# Nanobody edits against the glycerol uptake operon antiterminator regulatory protein

The target was the glycerol uptake operon antiterminator regulatory protein from Bacillales.

Target sequence: MPFNGQQMLPAIRSMKDFDKMLKYPFHYGVFLDLHVGMLKSVFDYARSKNREMFLHLDLIHGLSSDEHATEYICQTIRPYGIISTRGSVIKKARQLGVRAIMRTFVIDSSALERSIQLIHKTDPDYIEVLPGVVPKVIERIRMETGKPIIAGGLIDTTEEVDLAIKAGASAITSSSTALWEMYTPK

Starting nanobody binder, numbered sequentially along the chain: EVQVVESGGGLVQPGGSLRLSCAASGFPSSTDIISFGWYRQAPGNQHERVAIILLYGVTIYPDSVKGRFTISRDNAKNTGYLQMNSLKSEDTAVYYCATHALDSKGALADYWGQGTQVTVSS

Predicted starting complex, target first:
């Protein structure tokens, strides 16, 4: 059961948003849009609050998203896992035994085919699918790759969350506190 | 600088029609506009998404407007449209366009317009 059954992964872009997350019992979440200089203190703080956070490597200001940055981050910052669109990052995280989420954008059928091929080549632990509001795409990627799916992007309502889960997503990422409220772990 | 500008709002009688436009500009050349979305907010209410159209044409509508509202997009002009038919007094609201775009690093960002008033009144 991915994320110990937690279905909502808060997407955190600032320490202000992390403080909001701390008002809820979410154990897992995602950091993005942080500056590289903050990472050690932010992850030390998150762990002190018993939170296991993924790091979206591609979106860290001041850091190139490549296999060398992956090695540094995994060895020094030690996130719960990493998220990237880049095959070299996913491969390196897997080589280091760190959980890897491949982030995919399914903007047309060509992008879908390229994503499936890259997933087979890199063998991520999870696939994040954007946009998260097309259940048939979620289902197709799950069936064609056999990987657990996280649905993210453009999810606005509880109905859209429920449809994504019904299509086979194990979890949703969102920055919406309204959705956090509705999907708080019990 | 990215700009999102709505137009086409106004006063209309119940049963009437309006066509809203959403012009998006100022995106870097490597930017993919993933979606155009239309949201509305009446005084004292929360935002409600009334339509969204994805890059390859998938559309999503809530039951409150399904069959009456039609969203479309012109990718060559970076413009989204909302055709609103059979308007009801309950459709009275400020209508906002939002675009969702991906940059070359995979950052997903939201860009919102300032809103256009739609008033349905007898």
């Amino acid at each position: 059961m991915p994320f110990n059954g937690q279905q909502m992964l808060p997407a955190i872009r600032s320490m202000k948003d992390f403080d909001k997350m701390l008002k809820y019992p979410f154990h897992y979440g995602v950091f993005l849009d942080l500056h590289v200089g903050m990472l050690k203190s932010v992850f030390d703080y998150a762990r002190s609050k018993n939170r296991e956070m993924f790091l979206h490597l591609d979106l860290i200001h001041g850091l190139s998203s490549d296999e060398h940055a992956t090695e540094y981050i995994c060895q020094t910052i030690r996130p719960y896992g990493i998220i990237s669109t880049r095959g070299s990052v996913i491969k390196k995280a897997r080589q280091l035994g760190v959980r890897a989420i491949m982030r995919t954008f399914v903007i047309d059928s060509s992008a879908l085919e390229r994503s499936i091929q890259l997933i087979h080549k890199t063998d991520p632990d999870y696939i994040e699918v954007l946009p998260g509001v097309v259940p048939k795409v979620i289902e197709r990627i799950r069936m064609e790759t056999g990987k657990p799916i996280i649905a993210g992007g453009l999810i606005d309502t509880t109905e859209e969350v429920d449809l994504a889960i019904k299509a086979g997503a194990s979890a949703i990422t969102s920055s919406s506190t309204a959705l956090w409220e509705m999907y708080t772990p019990k | 600088e990215v700009q999102v500008v709505e137009s086409g709002g106004g006063l209309v009688q119940p049963g009437g029609s309006l066509r809203l436009s959403c012009a998006a500009s100022g995106f870097p050349s490597s930017t993919d506009i993933i979606s155009f979305g239309w949201y509305r907010q009446a005084p004292g209410n929360q935002h409600e998404r009334v339509a969204i159209i994805l890059l390859y044409g998938v559309t999503i509508y809530p039951d409150s407007v399904k069959g009456r509202f039609t969203i479309s997009r012109d990718n060559a002009k970076n413009t989204g449209y909302l055709q609103m038919n059979s308007l009801k007094s309950e459709d009275t609201a400020v209508y906002y366009c939002a675009t969702h775009a991906l940059d070359s690093k995979g950052a997903l960002a939201d860009y919102w317009g300032q809103g256009t008033q739609v008033t349905v009144s007898s």

All structures and outcomes here were computed predictions, and none was confirmed by experiment.

## K105R

K105, in the binder's CDR3, grazed target loop residues D58, L59 and I60. With K105R, predicted binding improved, and the mutant became the parent sequence. R105 packed against target L59. Both side chains are positive, so the gain probably came from arginine's longer reach and broader head group.

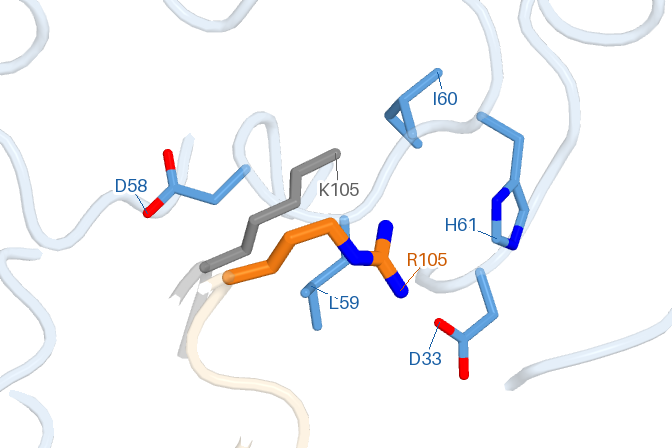
Binder edit K105R, with the old side chain in gray, the new in orange, and target D33, D58, L59, I60 and H61 in blue. The close-ups each come from a single predicted structure, whose polar contacts are dashed; the discussion ignores those that don't recur across predictions.

## L54T

Binder L54, in CDR2, lightly touched target P131, V133, V134 and L154. The L54T mutant's predicted engagement with the target remained about steady, and the edit was not kept. T54 rested on target P131, as did binder I34, while binder Y56 traded target I107 for V106 and V137. These rearrangements may have offset the smaller, more polar side chain.

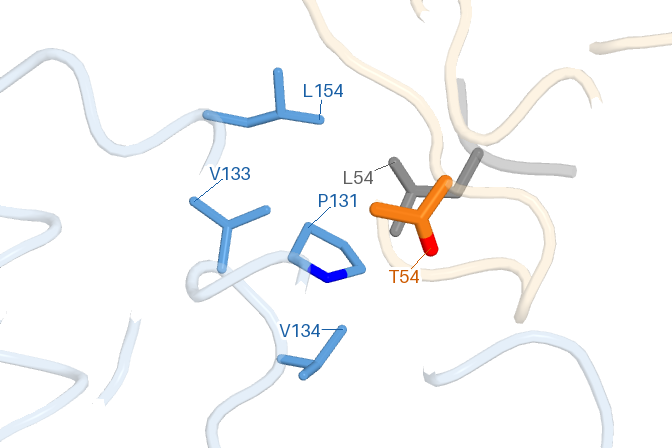
Binder edit L54T beside target P131, V133, V134 and L154.

## D32I and Y56G

In the binder, D32 in CDR1 had no stable target contact, while Y56 in CDR2 lay against target I107 and D108. Together, D32I and Y56G were predicted to enhance affinity, and both entered the parent sequence. I32 made no stable contact either, and G56 only brushed target I107. The contacts did not explain the gain, and neither edit could be credited alone.

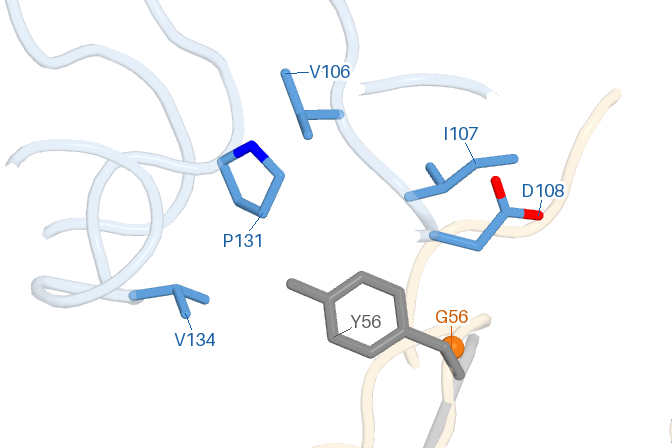
Binder edit Y56G near target V106, I107 and D108.

## H100L and L108I

In the binder's CDR3, H100 packed against target L154, and L108 skimmed target R13, L130, G153 and L154. The computed binding verdict on H100L with L108I was much worse, and both were dropped. L100 met target L130, P131 and L154, and I108 met target R103, F105 and L130. The binder shifted, gaining contacts that included a backbone hydrogen bond from its G56 to target I107. The altered pose apparently fitted less well despite these additions.

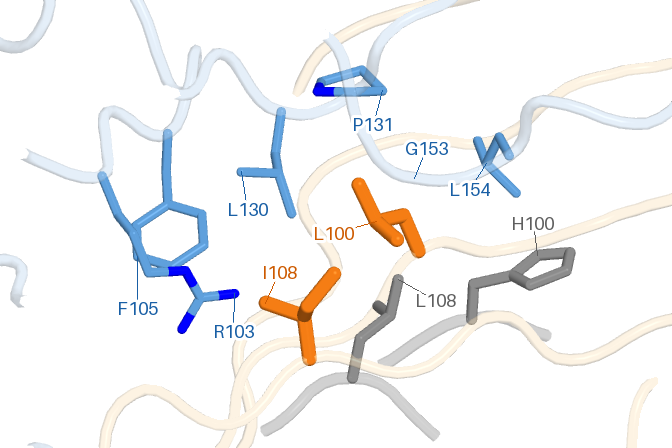
Binder edits H100L and L108I among target R103, F105, L130, P131 and L154.

## G56S and A109N

Binder G56 in CDR2 brushed target I107, and binder A109 in CDR3 had no lasting target contact. Introduced into the parent sequence, G56S and A109N tightened predicted binding and were carried forward. Contacts at both positions stayed as they were, although binder L54 settled onto target P131. An indirect effect on loop shape was plausible, from either edit or both.

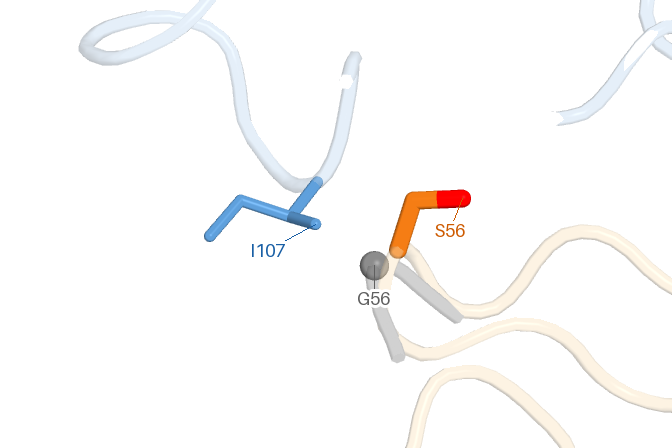
Binder edit G56S beside target I107.

## I32L and H100F

Binder I32 in CDR1 now grazed target I107, while binder H100 in CDR3 lay on target L154. The modelled grip of the I32L and H100F mutant neither tightened nor loosened appreciably, so the parent sequence stood. Both new residues kept those contacts, though binder L54 lost its packing on target P131. Phenylalanine may have served as another flat ring against the target's leucine.

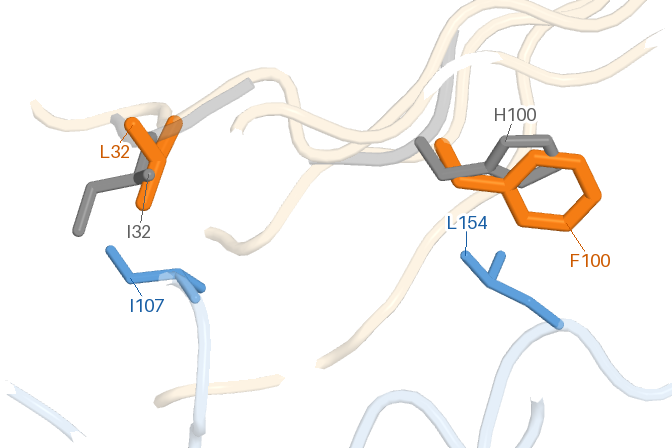
Binder edits I32L and H100F with target I107 and L154.

## L55V and L102Y

Binder L55 in CDR2 rested on target I107, and binder L102 in CDR3 on F105 in a target strand. With L55V and L102Y, predicted binding worsened sharply, and neither was kept. V55 and Y102 retained the same partners, while binder L54 came off target P131. A larger, hydroxyl-bearing ring may have fitted poorly beside F105, but the shorter valine could also have been responsible.

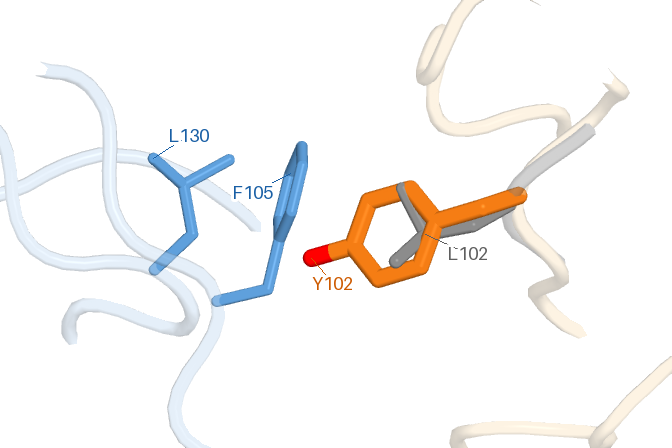
Binder edit L102Y beside target F105 and L130.

## L102G

L102G removed the binder's CDR3 side chain that lay against target F105. The mutant's predicted engagement faded, and the edit was discarded. G102 had no stable contact, and binder I34 and L108 took up packing on F105. Binder R105 also lost a salt bridge to target D33 and a hydrogen bond to the target L59 backbone, both present in the parent sequence. Leucine probably both covered F105 and steadied CDR3.

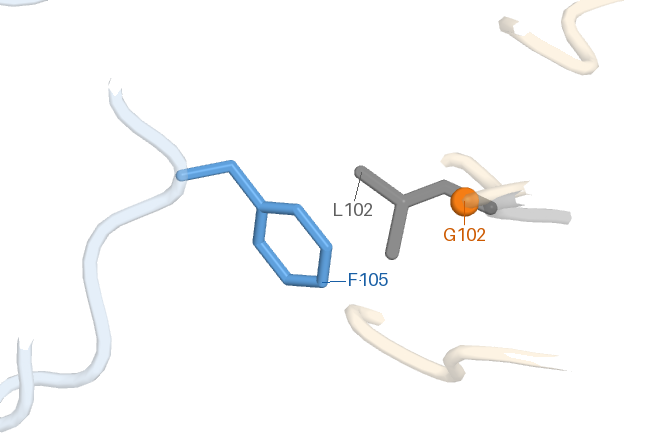
Binder edit L102G beside target F105.

## I32M

Binder I32, in CDR1, made only glancing contact with target I107. I32M was predicted to be roughly neutral for affinity and was not adopted. M32 packed against I107, while binder L54 lost its hold on target P131. This peripheral position seemed to have little preference among the hydrophobic side chains tried.

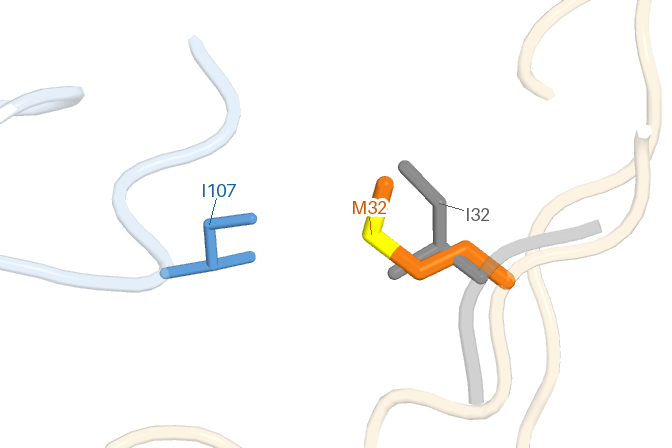
Binder edit I32M beside target I107.

## L55Y and A107S

Binder L55 in CDR2 lay against target I107, and binder A107 in CDR3 skimmed target L59 and R103. The computed binding verdict on L55Y with A107S was worse, leaving the parent sequence unchanged. Y55 stayed on I107, S107 lightly touched target D33 and L59, and binder L54 no longer packed on target P131. Added bulk at 55 or polarity at 107 may have hurt, but the contacts offered no clear cause.

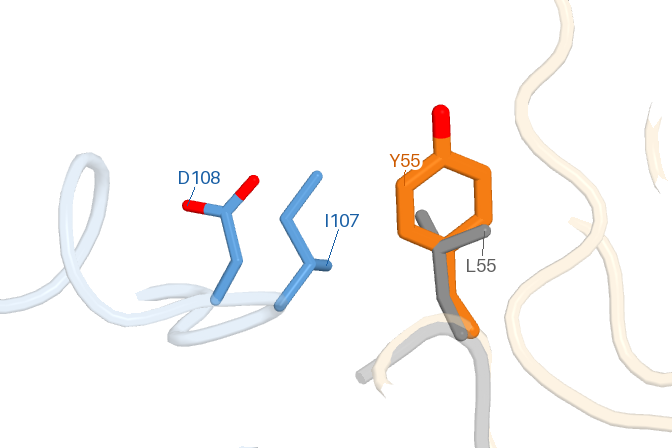
Binder edit L55Y beside target I107 and D108.

## S35A

Binder S35, in CDR1, just reached target loop residue L154. Built into the parent sequence, S35A tightened predicted binding and was retained. A35 still only grazed L154, and the packing of binder L54 on target P131 disappeared. Removing a hydroxyl beside a hydrophobic side chain, without adding bulk, probably made this spot less costly to bury.

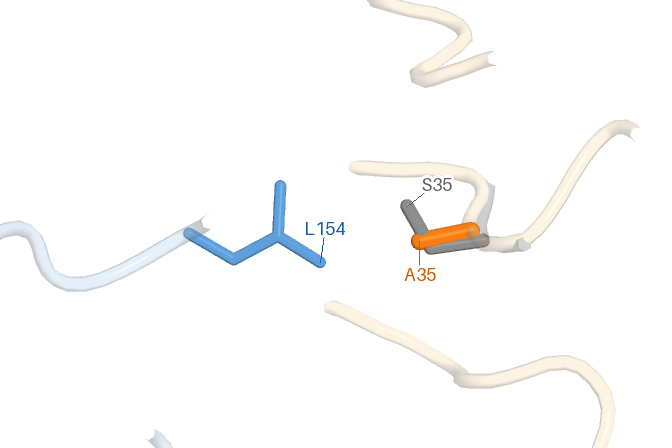
Binder edit S35A beside target L154.

## S56T

Binder S56, in CDR2, brushed target I107. The S56T mutant's modelled grip was about unchanged, and serine stayed. T56 lightly touched target V106, I107 and D108, while binder L55 lost its packing on I107. The added methyl group seemed to redistribute contacts without a net benefit.

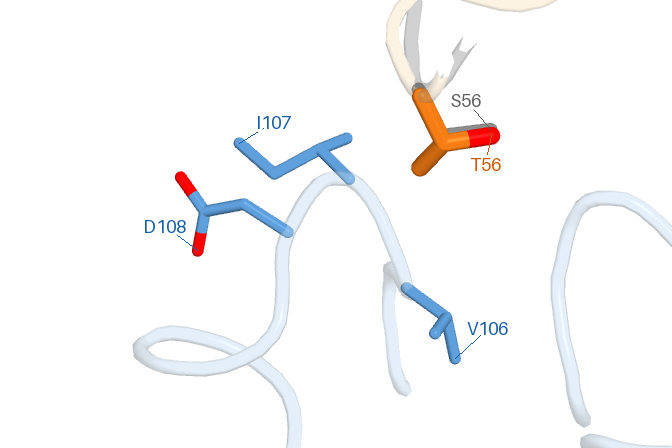
Binder edit S56T beside target V106, I107 and D108.

## A35M

Binder A35, in CDR1, sat in light contact with target L154. With A35M, predicted binding worsened greatly, and alanine was kept. M35 packed against L154, but binder I34, I52 and L108 all stopped doing so. The long side chain probably crowded its neighbors away, consistent with a site suited to something small and nonpolar.

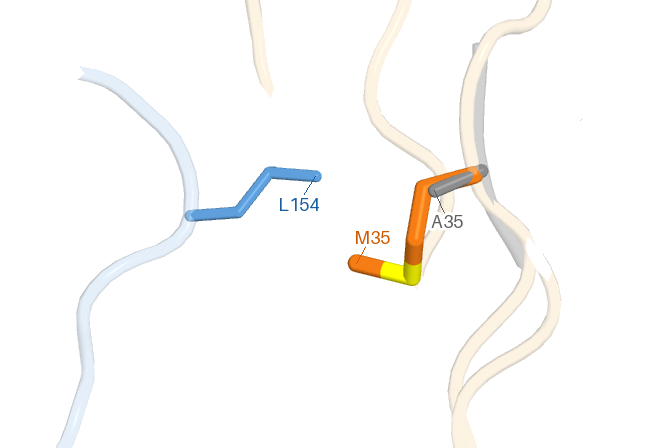
Binder edit A35M beside target L154.

## R105Y

Binder R105, in CDR3, formed a salt bridge with target D33, packed on target L59 and hydrogen-bonded to the L59 backbone. The R105Y mutant's predicted engagement weakened, and the edit was dropped. Y105 only skimmed target D58 and L59. Elsewhere, binder I34 left target L154 and binder L54 regained target P131. Tyrosine likely could not replace arginine's charge and hydrogen-bonding geometry at this acidic patch.

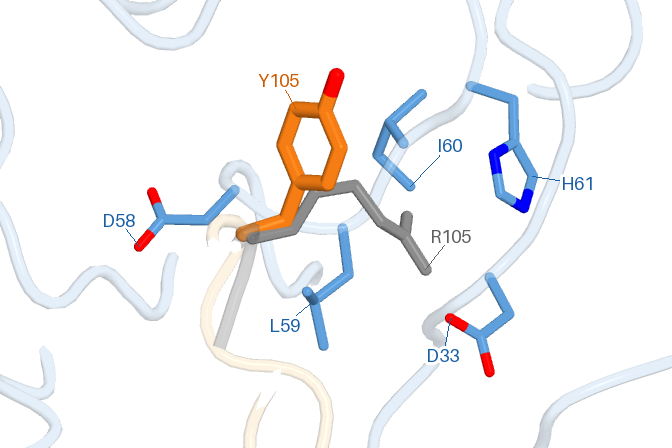
Binder edit R105Y near target D33, D58, L59, I60 and H61.

## I52F and I60T

In the binder's CDR2, I52 rested on target L154 and I60 on target V133. Together, I52F and I60T were predicted to reduce affinity severely, and neither was retained. F52 contacted both V133 and L154, T60 scarcely reached V133, and binder L54 packed on target P131. Crowding by the ring, lost hydrophobic cover at binder position 60, or both could have caused the drop.

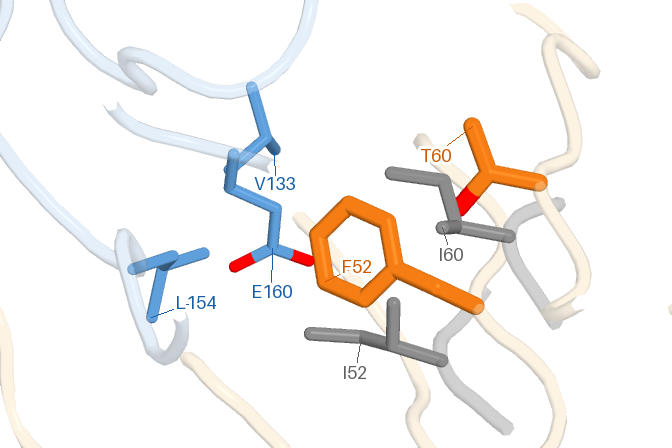
Binder edits I52F and I60T near target V133, L154 and E160.

## G106E and L108Y

In the binder's CDR3, the G106 backbone hydrogen-bonded to target R103, and L108 now packed on target L154. The computed binding verdict on G106E with L108Y was far worse, and both were discarded. E106 hydrogen-bonded to target T85 and packed on T85 and F105, but lacked the R103 bond and sat near the like charge of target D58. Y108 moved to target F105, L130 and G153, and binder I34 also left L154. Charge repulsion and the uncovering of L154 were both plausible causes.

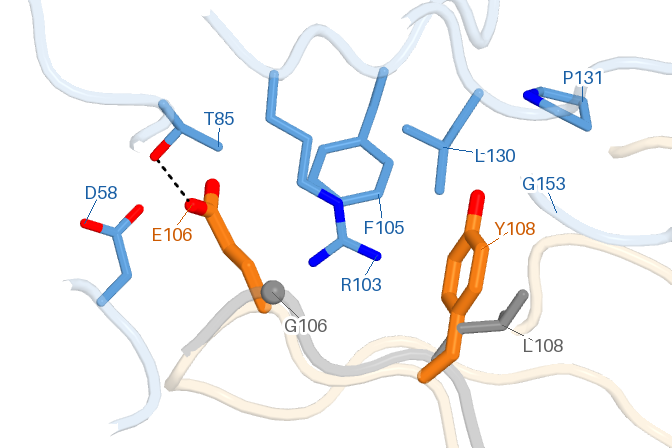
Binder edits G106E and L108Y among target D58, T85, R103, F105, L130 and G153.

## The final design and what the predictions favored

The best design overall was the parent sequence that included S35A. It differed from the start by D32I, S35A, Y56S, K105R and A109N, and was predicted to bind far better, with a confidently modelled interface.

Final sequence: EVQVVESGGGLVQPGGSLRLSCAASGFPSSTIIIAFGWYRQAPGNQHERVAIILLSGVTIYPDSVKGRFTISRDNAKNTGYLQMNSLKSEDTAVYYCATHALDSRGALNDYWGQGTQVTVSS

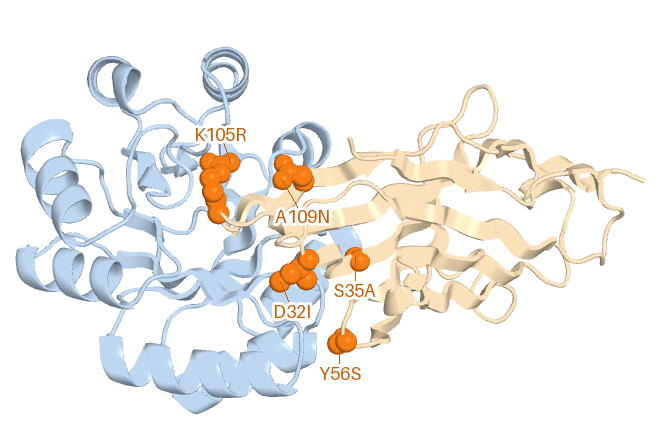
The final complex, with the target in pale blue, the binder in pale orange and side chains that differ from the start as orange spheres.

The predictions favored a closely fitted, largely hydrophobic enclosure of target L154 by binder I34, I52, H100 and L108, with a small nonpolar residue at 35. Phenylalanine appeared acceptable at 100. Binder framework residue R49, never edited, hydrogen-bonded to the L154 backbone and formed a salt bridge with target E160. Aliphatic side chains covered the other hydrophobic sites, with binder L54 and I60 on target V133, binder L55 on target I107, and binder L102 on target F105.

Near target D33 and L59, the predictions favored arginine at binder 105 over lysine or tyrosine. Beside it, binder G106 offered its backbone to target R103, and binder A107 lay on L59. Binder positions 32, 54 and 56 tolerated some variation.

The clearest things to avoid in the binder were bulk at 35, removal of the side chain at 102 and loss of arginine at 105. Paired edits gave less certain warnings against aromatic rings at 52, 55, 102 and 108, leucine at 100, polar residues at 60 and 107, and an acid at 106. New contacts did not reliably improve predicted binding, particularly when the existing packing around target L154 was lost.